User: The target is a DUF7660 domain-containing protein from Pseudomonas, possibly just one domain of it. The binder is an antibody Fv, numbered sequentially along each chain.

Target: MTMSVDLDELLERVTDEQSFIEFVAALGADFSRERALEKATPSSAYQAGALGWENGSVDTFLDAAAAWAMATSRNAQADAAVSNVWQRCAEILLAGKFYE

Starting Fv: VH: QVQLVQSGGEVKKPGASVKVSCKASGYTIRLFPHSWVRQAPGQGLEWMGWINPYDGATNYEQKFQGRVTMTTDTSTGTAYMELRSLTSDDTAVYYCARHLFDKDIYEFLNAMGVWGQGTTVTVSS VL: DIQLTQSPDSLAVSLGERATINCKSSQSLFDSKNQKNYLAWYQQKPGQPPKLLIYWADKRESGVPDRFSGSGSGTDFTLTISSLQAEDVAVYYCQQFLQDPTTFGGGTKVDIK

In silico complex, binder last:
């Protein structure tokens, strides 16, 4: 029923610098928690980690975030989608988790 | 762990509407485009449309324009497809599917890598 | 709209033998900007959703056995199963994803002879 409610719920509430900082901290904690879980029960090299992380290094994380940002900025039908730059930045960072 | 789980089968009378749900798990639905595809008994695959939750954009196949509405509830991670004014020709299995992303060309592709299990909708008088 | 024609409609192939499925597009699927053919192949077993096998005409999706290969360019494409296994009995569909509306071929049923 419930997906990654902590990060997804925090994302929905990102409206200003403070809530963005809280999101960034939560994203980092999510990765730390996955590293701890992977140490106990390793996933294969081709699988996402226990909490869904597909990118385990800074370069692949940033590459995925940038690629997602580029793909979604070229969507001509998105004119009303984002009025909140802090939430957009949070989305870009979250995308770095998933796009390997 | 990445998966799409759809609502159960439904039996409808002509003229009614159906709303099929598609629950995403293992990823953040808001970040990915999704399509709905249907398959009538013994027939091939028919694309109905896509939705981009991150910007709200939709594109419906012309045949369904005016009868279909695709939405996403990002707080529950669930996509919905509603088809109105049903006829017996709408009897089919309805699938939701997540689009692929290609990082090398920075594009979402209308090829579909993750599929729900399907929802059978039967329209009979 | 781009129409895809698959052939044959069905085929029966002995275990361990090669199965060849063709897909012909009414328009070229090659995009010169990306240098890619916008064609995918799916496998569908009875009672199951389609499963993506190949995209970009020749790129295998992760976890797909290497006996499945795709080839072709422009308007003519082929899915080859180099050594048919019992679990490969299914209907196979091609899909063009160059332009909306994305469209599928009519399917090719593969059985064991």
């Amino acid at each position: 029923m419930t997906m990654s409610v902590d990060l997804d719920e925090l994302l929905e509430r990102v409206t200003d610098e403070q809530s963005f900082i809280e999101f960034v901290a939560a994203l980092g904690a999510d990765f730390s928690r996955e590293r701890a879980l992977e140490k106990a029960t390793p996933s294969s090299a081709y699988q996402a980690g226990a909490l869904g992380w597909e990118n385990g290094s800074v370069d692949t994380f940033l590459d995925a975030a940038a690629a997602w940002a580029m793909a979604t900025s070229r969507n001509a039908q998105a004119d009303a989608a984002v009025s909140n730059v802090w939430q957009r930045c949070a989305e870009i960072l979250l995308a770095g988790k998933f796009y390997e | 762990q990445v998966q799409l789980v759809q609502s159960g089968g439904e039996v409808k009378k002509p003229g009614a509407s159906v709303k099929v749900s598609c629950k995403a798990s293992g990823y953040t639905i808001r970040l990915f485009p999704h399509s709905w595809v249907r398959q009538a008994p013994g027939q091939g695959l028919e694309w109905m449309g896509w939705i981009n939750p991150y910007d709200g954009a939709t594109n419906y196949e012309q045949k369904f324009q005016g009868r279909v509405t695709m939405t996403t509830d990002t707080s529950t991670g669930t996509a919905y497809m509603e088809l109105r004014s049903l006829t017996s020709d709408d009897t089919a299995v309805y699938y939701c599917a997540r689009h692929l992303f290609d990082k090398d060309i920075y594009e979402f592709l209308n090829a579909m890598g993750v599929w729900g299990q399907g929802t059978t909708v039967t329209v009979s008088s | 709209d781009i129409q895809l024609t698959q052939s044959p409609d069905s085929l029966a192939v002995s275990l361990g033998e090669r199965a060849t499925i063709n897909c012909k597009s009414s328009q070229s699927l090659f995009d010169s900007k990306n240098q890619k053919n916008y064609l995918a192949w799916y496998q569908q077993k009875p009672g199951q959703p389609p499963k993506l096998l190949i995209y970009w005409a020749d790129k295998r999706e992760s976890g797909v056995p290497d006996r499945f290969s795709g080839s072709g360019s422009g308007t003519d494409f082929t899915l080859t199963i180099s050594s048919l296994q019992a679990e490969d009995v299914a209907v196979y569909y091609c899909q063009q994803f160059l332009q909306d509306p994305t469209t599928f071929g009519g399917g090719t049923k593969v059985d064991i002879k």

Where is the site?

Reply: It spans helices bearing A67, W68, A71 and L94, and loops bearing R74, F98 and Y99, with acidic D8, E12 and E91 nearby. All structures and binding effects here are computed estimates, untested by experiment.

User: Heavy L31 contacts target W68, L94 and A95, heavy Y54 meets W68 and T72, and heavy Y106 meets A67 and M70. Is the L31S+Y54F+Y106F mutant predicted to be a poorer binder than the start?

Reply: Yes, much poorer by prediction. No reliable pose emerges, though serine plausibly sacrifices leucine's hydrophobic contact.

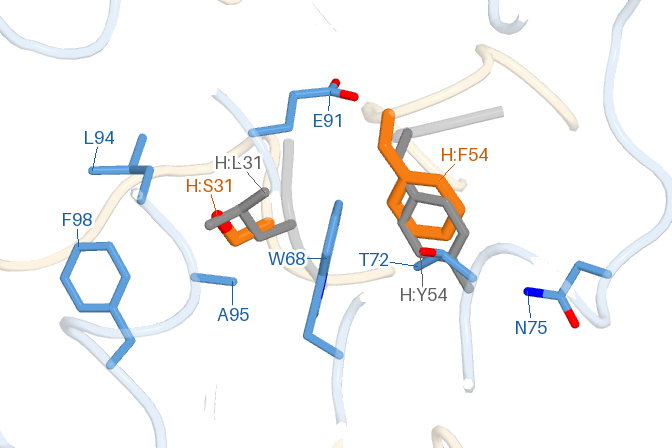
Heavy L31S+Y54F near target W68, T72 and L94, with old side chains gray, new ones orange and target residues blue. The close-ups each come from a single predicted structure, whose polar contacts are dashed; the text goes by what most predictions agree on, which may be fewer bonds.

User: Estimate the effect of heavy Y54G+D55S+F101Y. Y54 touches target W68, D55 grazes N75, and F101 contacts A67, A71 and Y99.

Reply: It likely impairs binding. The pose is uncertain, so contacts cannot explain why.

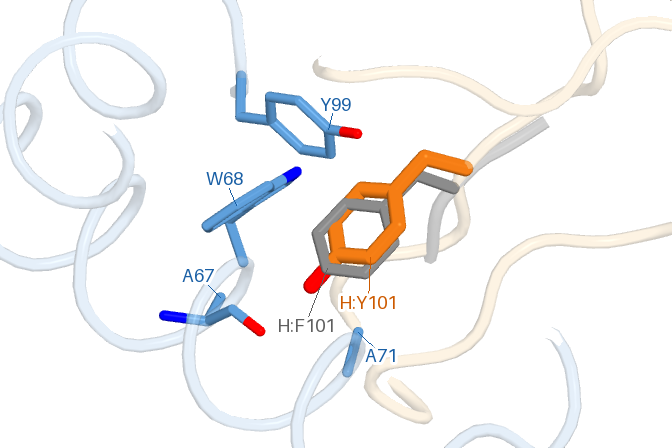
Heavy F101Y near target A67, W68, A71 and Y99.

User: Would heavy Y27I+F101L+Y106Q be expected to raise or lower binding? Y27 skims target F98, F101 touches A67, and Y106's backbone hydrogen-bonds to R74.

Reply: Raise it, most likely, making this the current lead. The pose shifts: I27 settles against target F98, L101 reaches W68, and Q106 keeps the R74 bond. Smaller side chains may seat better, though no swap is isolated.

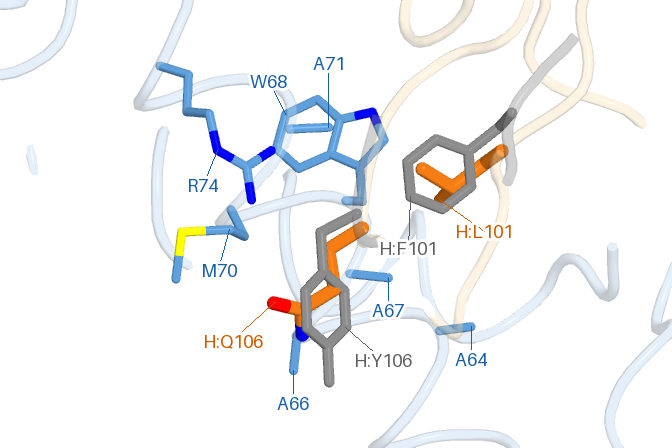
Heavy F101L+Y106Q near target A67, W68, M70 and R74.

User: Heavy R30 pairs with target E12, while the heavy I105 and Q106 backbones bond to R74. Is R30K+I105L+Q106G predicted to bind more tightly than the current lead?

Reply: Yes, more tightly in the model, and all three carry forward. K30 pairs with target E91, L105 brushes M70, and G106 bonds backbone to backbone with A71. Glycine may let the loop approach the helix more closely.

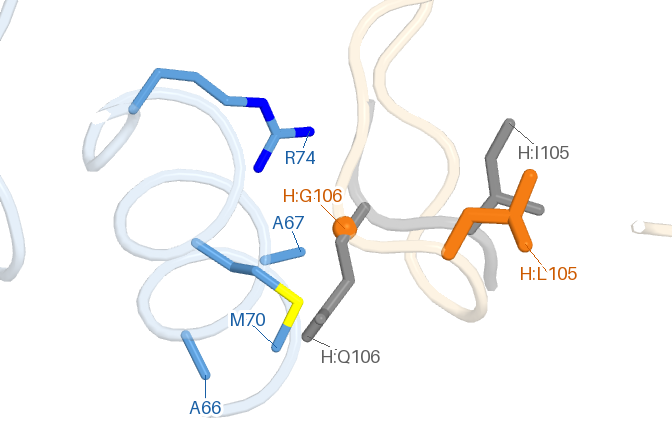
Heavy Q106G+I105L near target A67, M70 and R74.

User: Does heavy G26H+F32I+D55A leave predicted binding unchanged? G26's backbone bonds to target K97, F32 touches F98 and Y99, and D55 has no lasting contact.

Reply: No, predicted binding goes up, and this becomes the current lead. H26 meets target L51, I32 retains Y99, and A55 skims N75. Heavy K30 now pairs with both E12 and E91, which may help alongside histidine's added surface.

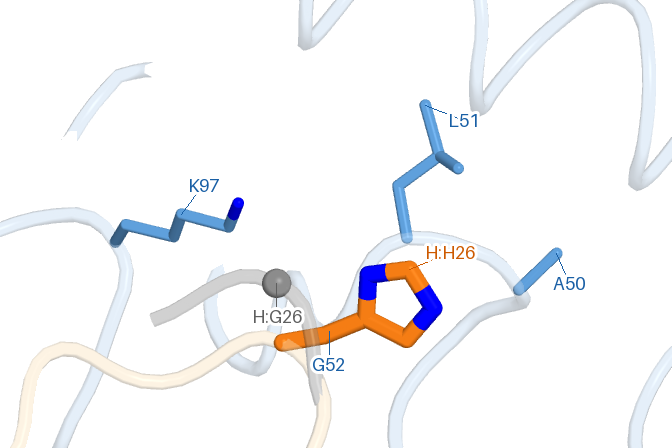
Heavy G26H near target A50, L51, G52 and K97.

User: Is heavy A55S+L101F+G106E modeled as tighter or looser? A55 grazes target N75, L101 contacts A67, W68 and Y99, and G106 bonds to A71 and R74.

Reply: Much looser, as modeled. S55 brushes target A78, F101 adds A71, and E106 forms a salt bridge with R74 but loses the A71 bond. Heavy F108 loses A71 and Y99, suggesting crowding.

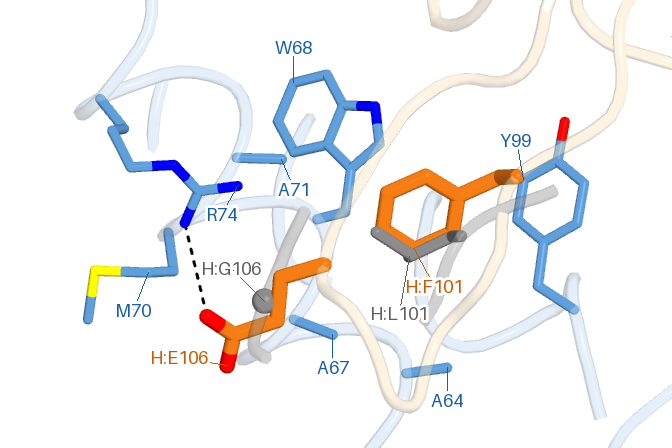
Heavy L101F+G106E near target A67, A71, R74 and Y99.

User: Heavy P33 skims target Y99, heavy L101 touches W68, and heavy D102 grazes A67. Is P33H+L101W+D102G expected to be a poorer binder?

Reply: Yes, far poorer by prediction. W101 adds target A71, but H33 and G102 make no lasting contact, and heavy I32 and R98 lose Y99. Added bulk or altered loop shape could be responsible.

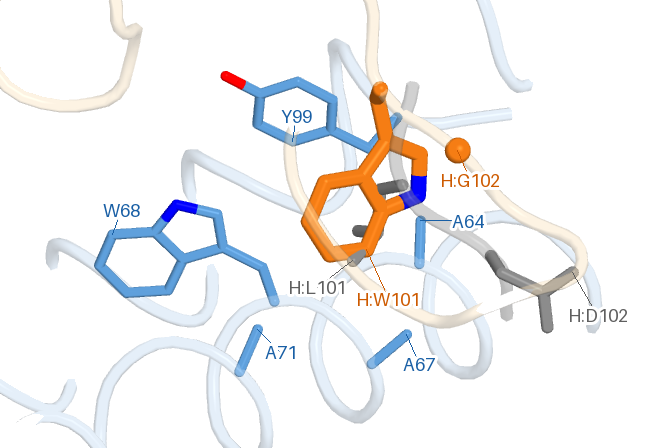
Heavy L101W+D102G near target A67, W68 and Y99.

User: Estimate the effect of heavy L101E+G106V with light S62P. L101 contacts target W68, G106 bonds to A71, and S62 hydrogen-bonds to E100.

Reply: It likely impairs binding severely. No dependable pose emerges, but glutamate would plausibly suit that hydrophobic patch poorly.

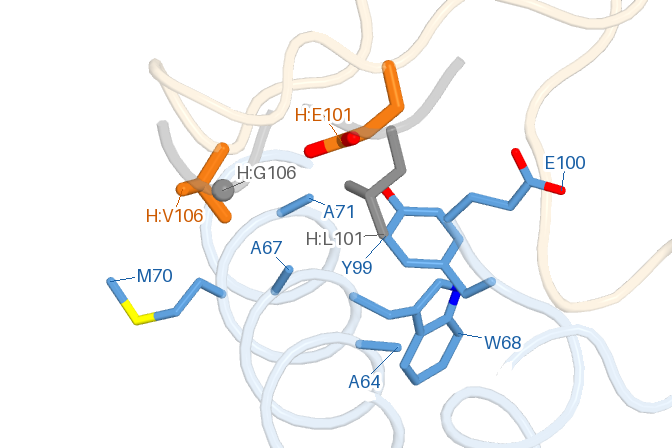
Heavy L101E+G106V near target A67, W68, A71 and Y99.

User: Would heavy I27W+I32T+L101V be expected to raise or lower binding? I27 touches target F98, I32 touches Y99, and L101 touches W68.

Reply: Lower it, most likely. W27 keeps target F98 and T32 meets F98 and Y99, but V101 loses W68, perhaps being too short. Heavy K30 also loses E91.

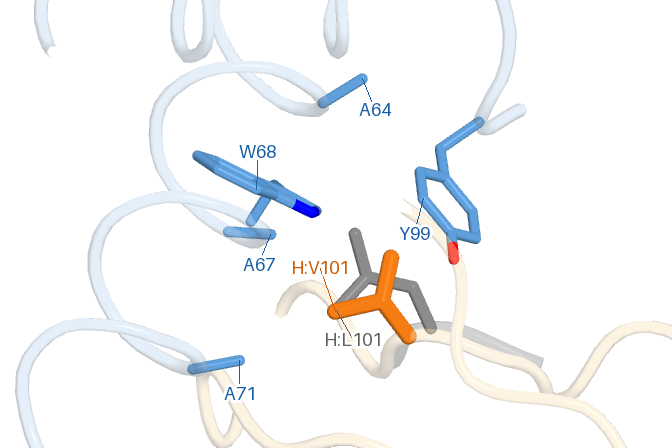
Heavy L101V near target A67, W68 and Y99.

User: Heavy I32 touches target Y99, heavy R98 pairs with E54, and heavy K103 bonds to Y99's backbone. Is I32L+R98T+K103I predicted to bind more tightly?

Reply: No, far less tightly in the model. L32 keeps target Y99, but T98 loses contact, and I103 lies along D63, A64 and A67 without lysine's bond. Removing positive charges from an acidic neighborhood probably hurts.

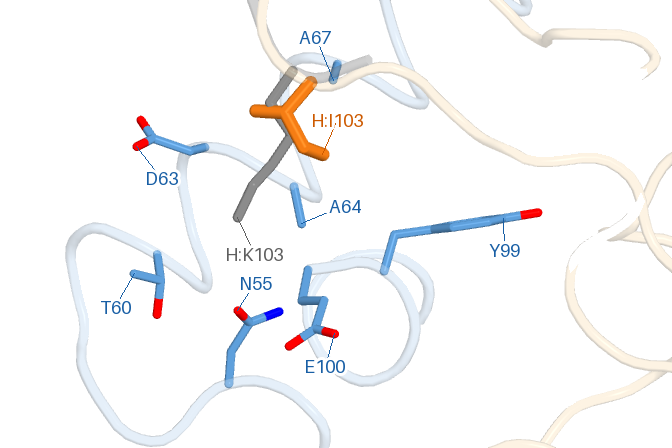
Heavy K103I near target D63, A64, A67 and Y99.

User: Does heavy I32L+G106E with light S62V leave predicted binding unchanged? I32 touches target Y99, G106 bonds to A71 and R74, and S62 bonds to E100.

Reply: No, predicted binding goes down. L32 keeps target Y99, and E106 keeps its backbone bonds while pairing with R74. V62 trades E100 for Y46, and heavy T28 loses L94. These losses may outweigh the salt bridge.

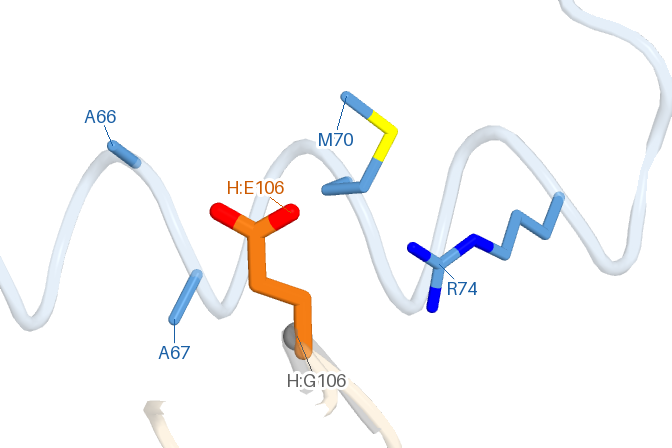
Heavy G106E near target A67, M70 and R74.

User: Is heavy L31F+Y54R+R98Q modeled as tighter or looser? L31 contacts target W68, L94 and A95, Y54 touches T72, and R98 pairs with E54.

Reply: Much looser, as modeled. F31 gains target L11 but loses A95, R54 pairs with E91 yet sits near positive R88, and Q98 loses contact. Repulsion and the missing E54 bridge may both contribute.

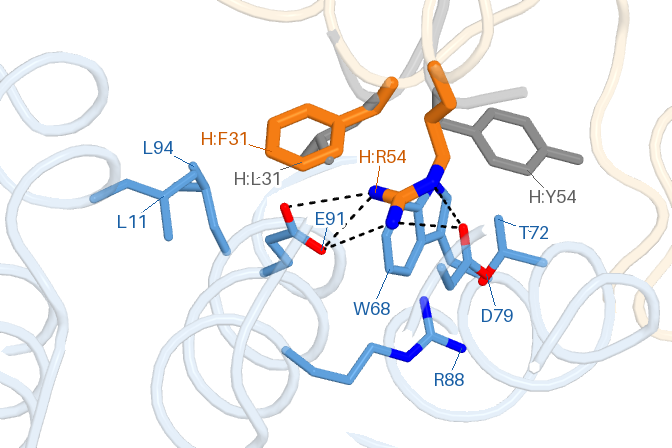
Heavy L31F+Y54R near target L11, W68, R88 and E91.

User: Heavy D102 grazes target A67, heavy F108 contacts W68, A71, T72 and Y99, and light S62 bonds to E100. Is D102K+F108R+S62R expected to be a poorer binder?

Reply: Yes, far poorer by prediction. In a shifted pose, K102 pairs with target E100 and R62 with E54, but R108 loses contact. The new salt bridges apparently cannot replace the aromatic packing.

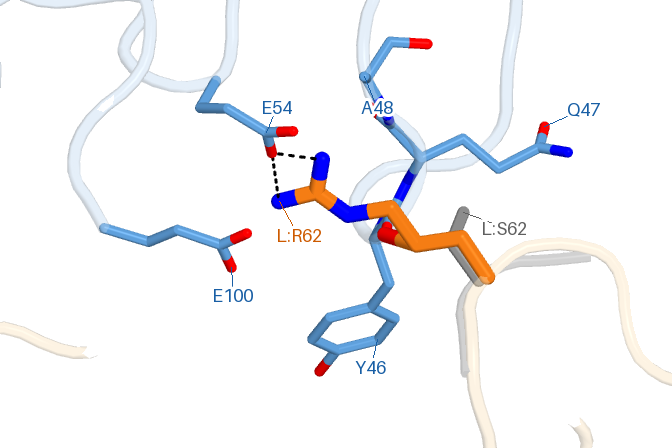
Light S62R near target Y46, E54 and E100, with the old binder laid onto the new pose.

User: Estimate the effect of heavy L31F+D102E+F108L. L31 touches target A95, D102 skims A67, and F108 contacts W68 and Y99.

Reply: It likely impairs binding greatly. F31 again trades target A95 for L11, E102 still skims A67, and L108 keeps only A71. Hydrophobicity without the right shape seems insufficient.

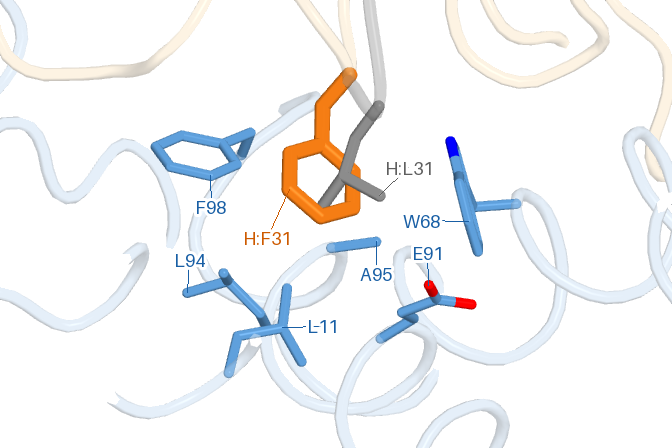
Heavy L31F near target L11, W68, L94 and A95.

User: Would heavy L31R+Y54R+G106L be expected to raise or lower binding? L31 contacts target W68 and L94, Y54 touches T72, and G106 bonds to A71 and R74.

Reply: Lower it, most likely. R31 abandons those contacts for target E12 and E91, R54 pairs with E91 near R88, and L106 meets A67 and M70 without the backbone bonds. Heavy K30 loses E91, perhaps displaced by the arginines.

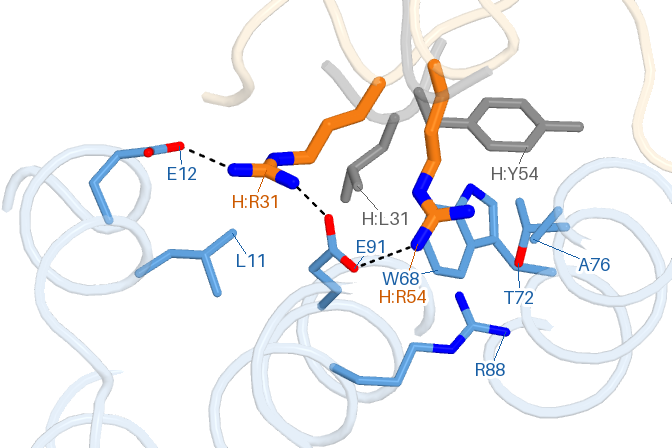
Heavy L31R+Y54R near target E12, W68, R88 and E91.

User: Which design is best overall?

Reply: The current lead, heavy G26H+Y27I+R30K+F32I+D55A+F101L+I105L+Y106G, has a confidently modeled interface and is predicted to bind far better than the start.

Final Fv: VH: QVQLVQSGGEVKKPGASVKVSCKASHITIKLIPHSWVRQAPGQGLEWMGWINPYAGATNYEQKFQGRVTMTTDTSTGTAYMELRSLTSDDTAVYYCARHLLDKDLGEFLNAMGVWGQGTTVTVSS VL: DIQLTQSPDSLAVSLGERATINCKSSQSLFDSKNQKNYLAWYQQKPGQPPKLLIYWADKRESGVPDRFSGSGSGTDFTLTISSLQAEDVAVYYCQQFLQDPTTFGGGTKVDIK

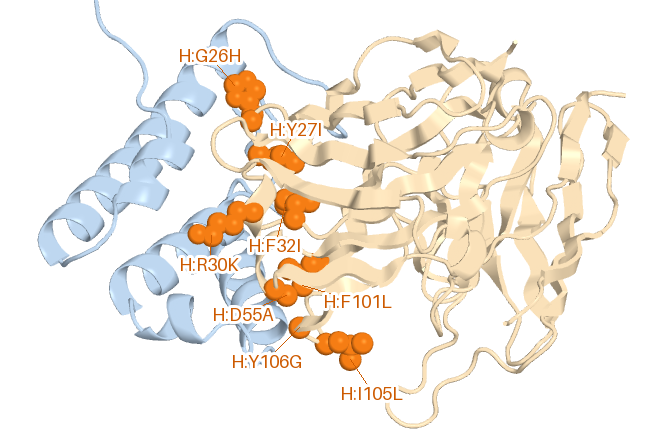
The final complex, with the target pale blue, the binder pale orange and side chains differing from the start as orange spheres.

User: What does this target want from a binder?

Reply: Swaps come in groups, so individual credit is inferred. The predictions favor a hydrophobic center: leucines at heavy 31 and 101 and phenylalanine at heavy 108 against target W68, with isoleucines at heavy 27 and 32 against F98 and Y99. Glycine at heavy 106 suits backbone bonding to A71 and R74.

Around that center, they favor heavy K30 facing target E12 and E91, heavy R98 facing E54, and hydrogen bonds from heavy T28 to D8, heavy K103 to Y99 and light S62 to E100. They disfavor charge or a change of size in the hydrophobic center, arginine at heavy 54 near target R88, and new salt bridges gained at the expense of packing.